Designing a nanobody against a winged helix-turn-helix regulator

The target is a winged helix-turn-helix transcriptional regulator from Micrococcales, possibly one domain of a larger protein.

Target sequence: MLVLLALGERSRRWGELRREVEGISEKMLASTLRTLADDGLVLREAQPTIPPRVDYRLTELGHEVSARLVPLMDLVMDVTEDTSPLASRRP

The site spans a helical surface and neighboring loops. It includes hydrophobic L2, L5, V70 and M73, acidic E9, E20, E60, E64 and D74, and basic R10 and R57.

Starting nanobody: QVQLQESGGGLVQPGGSLRLSCAASGSTSGIGKMGWYRQPPGKQREWVATIAADGFAVYADSVKGRFAISRDNAKNTVYLQMNDLKPEDTAVYYCNAYRNFRSSWGQGTQVTVSS

Numbering is sequential along each chain rather than following an antibody scheme. All structures and binding effects here are computed predictions, not measurements. Substitutions are always in the nanobody, and each mutant is compared with the working design, the best so far.

Problem: How does the starting design respond to F56W in CDR2 with R99K/N100S in CDR3?

Solution: The mutant scores far below it and cannot be placed reliably. Originally, F56 rests against the target's E60 and H63, R99 grazes its E9, and N100 makes a backbone hydrogen bond to E9. Tryptophan may be too bulky, but no single substitution can be blamed.

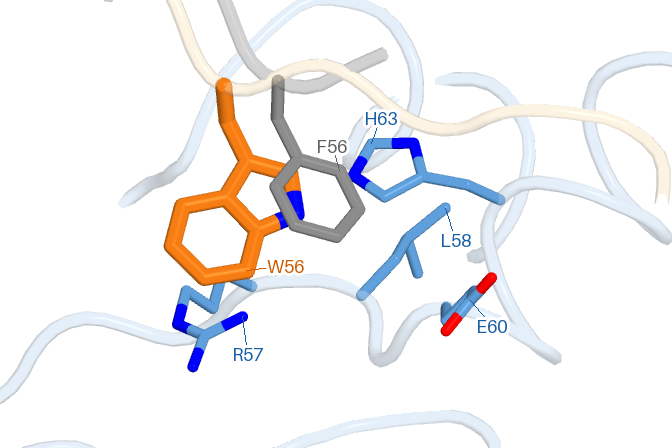
F56W near target E60 and H63, with the old side chain gray, the new one orange and target residues blue. Dashes in these pictures mark polar contacts in a single prediction; a bond that most other predictions lack is treated as absent in the text.

Problem: What follows from A52T/F56Y/Y98F/N100R, spread over CDR2 and CDR3?

Solution: This mutant scores above the start and becomes the working design. F98 keeps tyrosine's contacts with target L5, E9 and V70, and shedding the hydroxyl plausibly suits this partly hydrophobic patch. R100 preserves the backbone bond to E9 while bringing positive charge to an acidic area. Y56 retains target H63 but not E60, and T52 remains peripheral. Nanobody A53 and D54 gain contact with target R10. The credit belongs to the set.

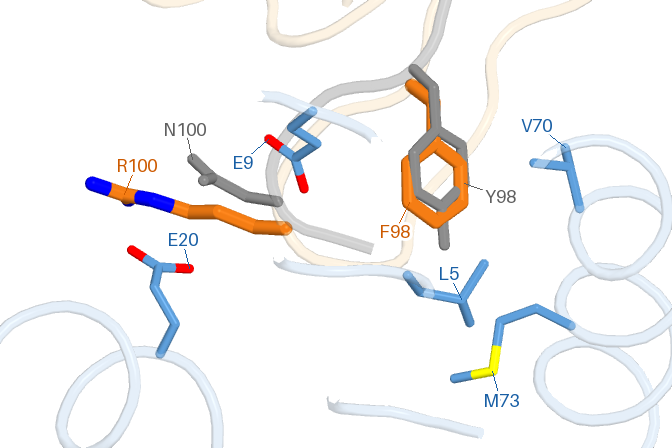
Y98F and N100R near target L5, E9, E20 and V70.

Problem: What happens when CDR3 receives F98Y/F101H/R102P/S103Q?

Solution: The result scores far below the working design, with no dependable pose. Nanobody F101 had covered target L2, L5, A6, E20 and M73, a largely hydrophobic surface that probably suits histidine less. Proline removes R102's salt bridge to target E81 and may distort the loop, while glutamine replaces the serine bonded to target D74.

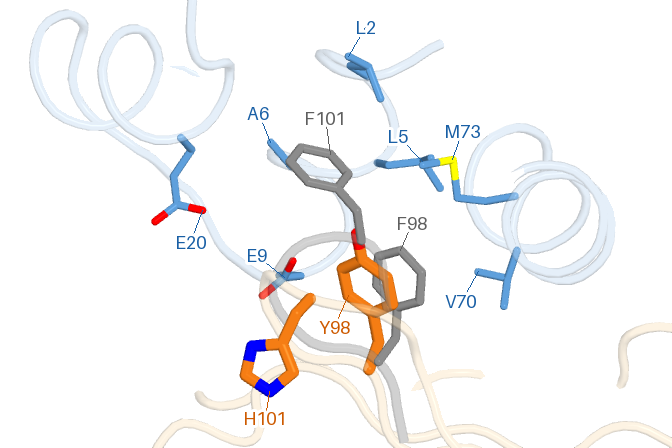
F101H and F98Y laid onto the earlier design's pose, near target L2, L5, V70 and M73.

Problem: Where does G30D in CDR1 with T52S/A53G in CDR2 lead?

Solution: It scores above the working design, and all three substitutions carry forward. Where glycine only brushed target R10, D30 forms a salt bridge, a plausible though not isolated source of the gain. G53 loses alanine's contact with R10 but keeps the backbone-to-backbone hydrogen bond with target E9. S52 stays marginal, and nanobody F98 trades target E9 for hydrophobic M73.

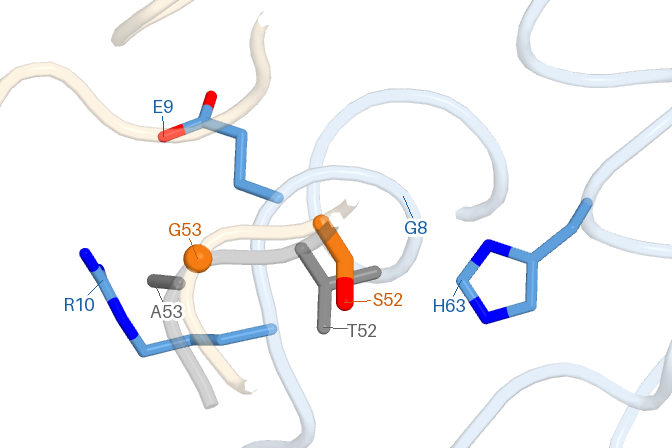
A53G and T52S near target G8, E9, R10 and H63.

Problem: How does D30P/Y56G/V58I/N96F, touching all three CDRs, compare?

Solution: It scores far below, and no credible complex emerges. Proline cannot replace D30's salt bridge to target R10, and glycine removes the ring lying against target H63. Isoleucine enlarges a side chain beside target E60 and H63, while phenylalanine adds bulk near V70. Lost contacts and crowding could both contribute.

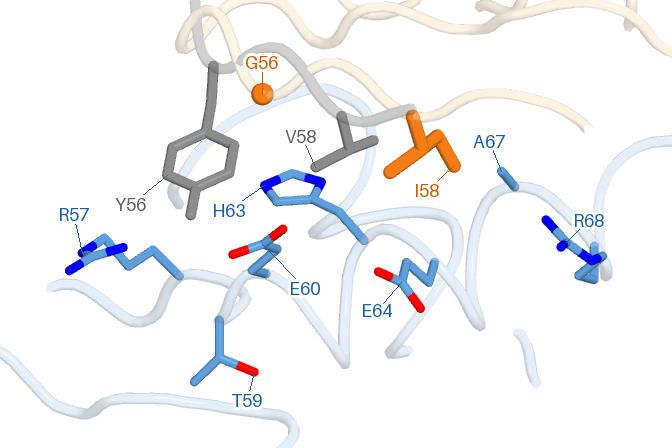
V58I and Y56G near target E60, H63 and E64.

Problem: What is the effect of K33V/Y56K/Y59G/F98L?

Solution: The score drops far below the working design's. V33 still meets target G8 but lacks lysine's contact with E9 and hydrogen bond to S66. L98 only skims target L5, where phenylalanine covered L5, V70 and M73. K56 keeps target H63 and G59 stays peripheral, but the nanobody's D30 and D54 lose their hold on target R10. The shorter side chains at 33 and 98 seem unable to reach their partners.

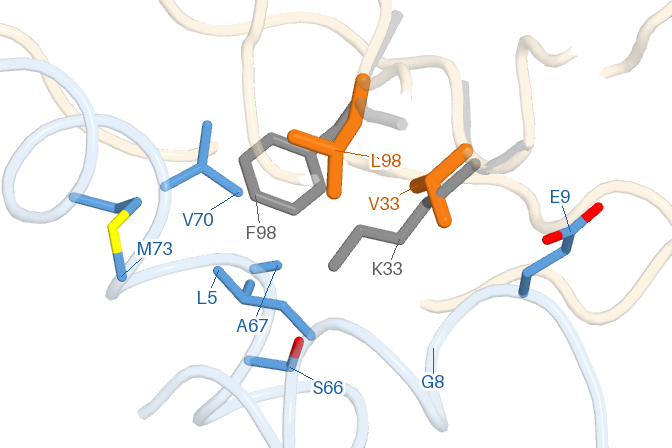
K33V and F98L near target L5, G8, S66 and V70.

Problem: How does the nanobody fare with S52E/Y59N/R100Q?

Solution: Far below the working design is where it scores, without a trustworthy pose. In the working design, R100 forms a salt bridge with target E20, which neutral glutamine cannot reproduce. Glutamate at 52 would put a larger, negative group near target E9, possibly causing repulsion. Y59 had only lightly met target E64.

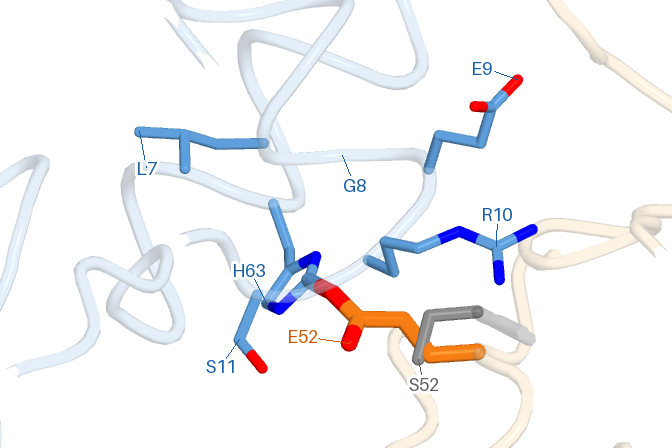
S52E near target G8, E9 and H63.

Problem: What comes of Y56R in CDR2 with F98S/F101I in CDR3?

Solution: This combination scores far below the working design. S98 retains only target V70, and I101 shifts to M73 and M77, leaving L2, L5 and A6. R56 loses target H63 and approaches the like-charged R57, and the D30 salt bridge disappears. Nanobody R99 gains salt bridges to target E9 and E20, but these apparently cannot offset the losses.

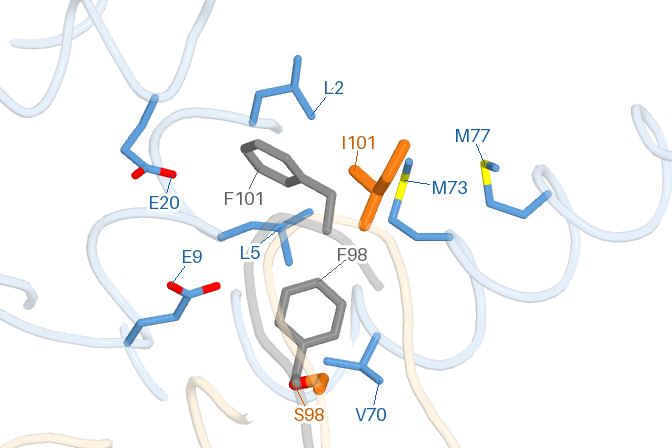
F101I and F98S near target L2, L5, V70 and M73.

Problem: Does D30E/Y56R/N96Q move the score?

Solution: Yes, it scores far below the working design. Although E30 keeps the negative charge, it no longer pairs with target R10 and lies near the acidic E20. R56 touches target H63 but again sits near R57, while Q96 remains marginal. Nanobody K33 and Y37 lose their hydrogen bonds to target S66 and A67. Charge probably helps only when it lands beside a suitable partner.

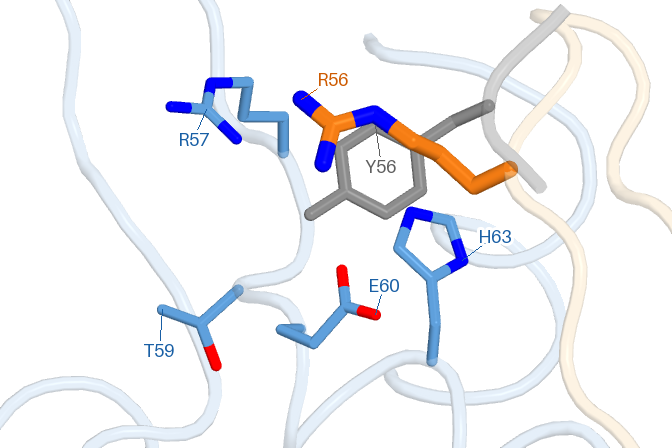
Y56R near target R57, E60 and H63.

Problem: What does D30W/D54E/R100N, one substitution per CDR, do?

Solution: The mutant scores far below. W30 finds no stable partner in place of target R10, and N100 merely skirts E9 and E20, so the salt bridges at both positions vanish. E54 keeps aspartate's hydrogen bond to the backbone of target S11 and adds further bonding to that residue. A richer local contact need not mean a better predicted interface.

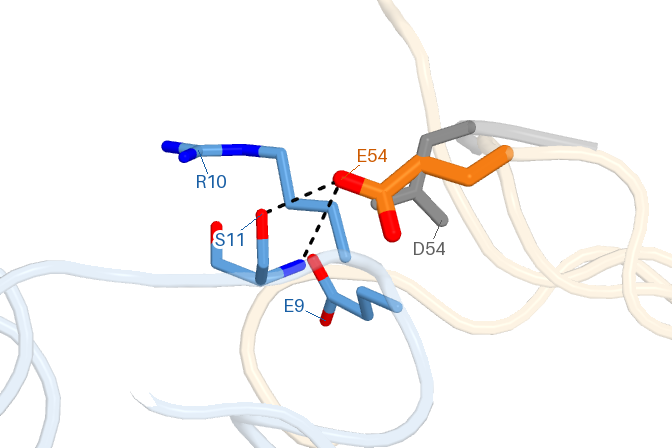
D54E near target R10 and S11.

Problem: How is G32A/K33R in CDR1 with S103T in CDR3 received?

Solution: With no reliable placement, it scores far below the working design. All three add bulk: G32 lay near target E9 and R10, K33 fitted against G8 and E9 while bonding to S66, and S103 bonded to D74. Space may be tight, though the cause remains unresolved.

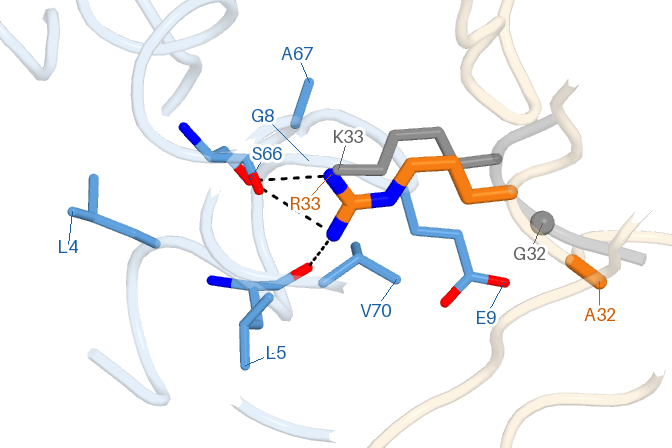
K33R and G32A near target G8, E9 and S66.

Problem: Where does S52K/Y56L/F98Y/S103D stand?

Solution: It too scores far below, and its pose is uncertain. Aspartate at 103 would face target D74, replacing a hydrogen bond with likely repulsion. Lysine lengthens position 52 near target G8, and leucine removes the ring beside H63. Tyrosine at 98 was accommodated in the start, so it is a less obvious suspect.

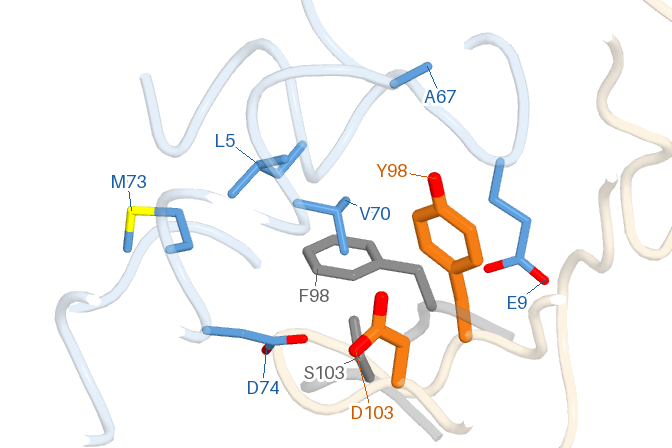
F98Y and S103D near target L5, V70, M73 and D74.

Problem: What results from Y56K/R100V/S103V?

Solution: The score falls far below the working design's, and the model finds no convincing arrangement. Valine side chains can supply neither R100's salt bridge to target E20 nor S103's hydrogen bond to D74. Since K56 reached target H63 in an earlier mutant, these polar losses offer the more direct explanation.

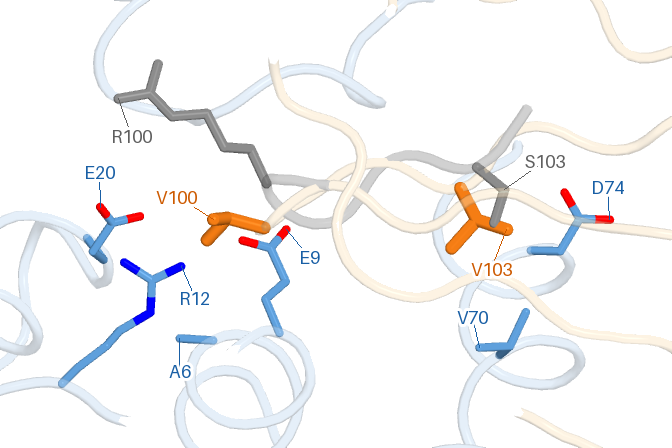
R100V and S103V near target E9, E20 and D74.

Problem: How does K33Q/Y56R/R99A/R100G turn out?

Solution: This mutant scores far below the working design. Q33 keeps target G8 but loses E9 and S66. G100 preserves the backbone bond to target E9 but not the E20 salt bridge, and A99, like arginine, hardly engages E9. R56 once more neighbors target R57. Positive charge leaves an acidic region and appears beside a basic residue, probably a poor exchange.

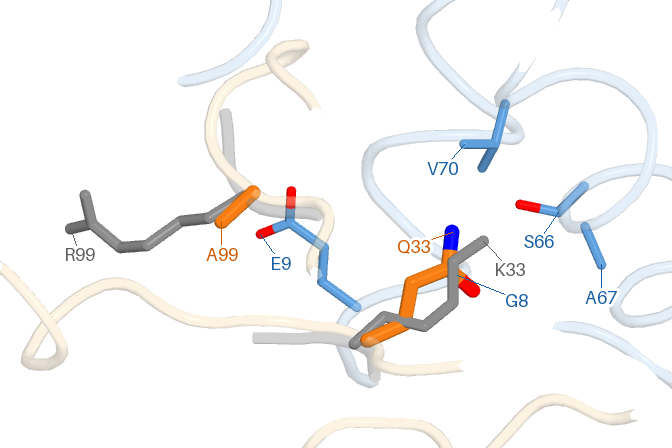
K33Q and R99A near target G8, E9 and S66.

Problem: What about G32D in CDR1 with G53R/Y59R in CDR2?

Solution: It scores far below the working design. Unlike glycine, D32 presses against target E9, bringing negative charges together. R53 maintains the backbone bond to E9, and R59 stays at the fringe near target E64. The nanobody also loses the D30 bridge to target R10 and F98's contact with M73, suggesting that the disturbance spreads.

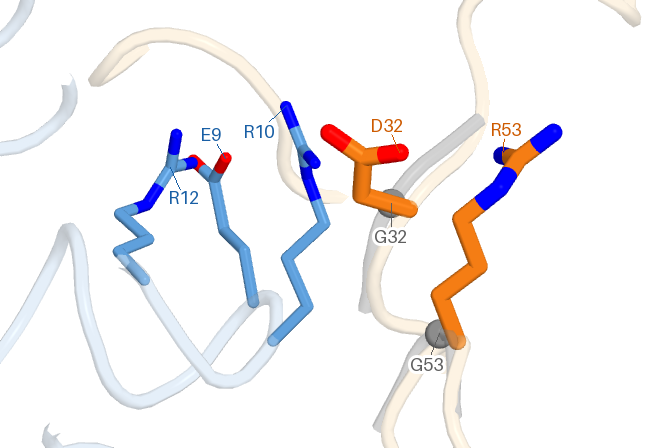
G32D and G53R near target E9, R10 and R12.

Problem: How does G53I/D54E/R99I/S103R perform?

Solution: Its score lands far below the working design's, with no well-defined complex. Branched isoleucine might disturb position 53's backbone bond to target E9, and arginine may overshoot the D74 that S103 reached. E54 contacted target R10 and S11 in an earlier mutant, and R99 contributed little contact, so the old interactions do not settle the cause.

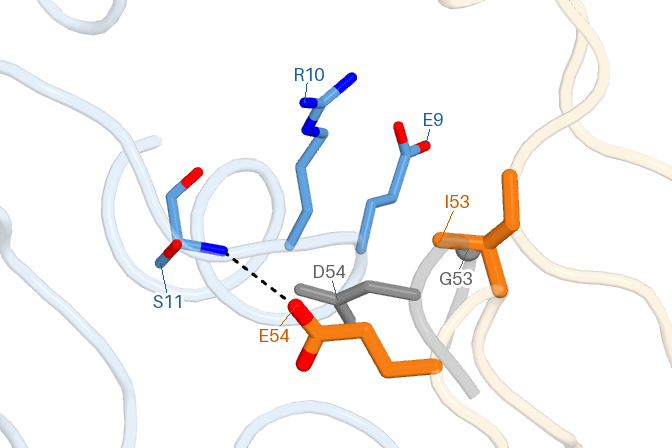
D54E and G53I near target E9, R10 and S11.

The best design overall is the working design, which carries G30D/A52S/A53G/F56Y/Y98F/N100R relative to the start. It scores far above the start, and its predicted interface is moderately confident.

Final nanobody: QVQLQESGGGLVQPGGSLRLSCAASGSTSDIGKMGWYRQPPGKQREWVATISGDGYAVYADSVKGRFAISRDNAKNTVYLQMNDLKPEDTAVYYCNAFRRFRSSWGQGTQVTVSS

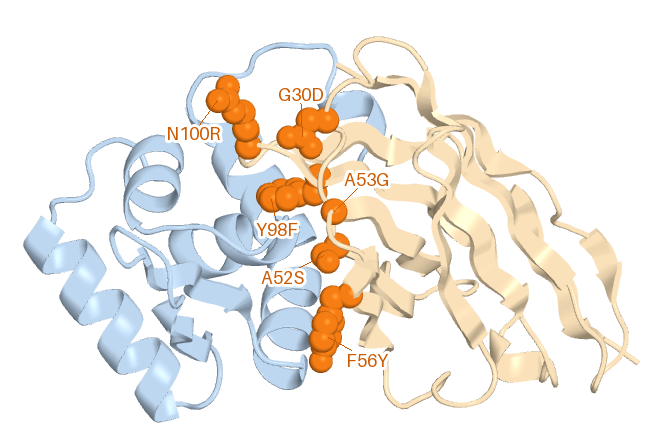
The final complex, with the target pale blue, the nanobody pale orange and side chains that differ from the start as orange spheres.

The predictions favor aromatic rings at nanobody positions 98 and 101, covering the target's L2, L5, V70 and M73, and another at 56 against H63. Around these, they favor precisely placed polar groups: D30 and D54 at the target's R10 and S11, K33 reaching S66, R100 pairing with E20, and a small hydroxyl at 103 for D74. Small residues at 52 and 53 accompany the backbone bond to target E9. The framework contributes too, with Y37 and W47 around target A67, K64 pairing with E60 and E64, and W105 bonding to D74, though these positions go untested.

The predictions disfavor shrinking the CDR3 rings, placing acids beside target E9 or D74, and placing arginine near target R57. Even swaps that preserve charge deserve caution. Because every mutant combines substitutions, these preferences are inferences from combinations.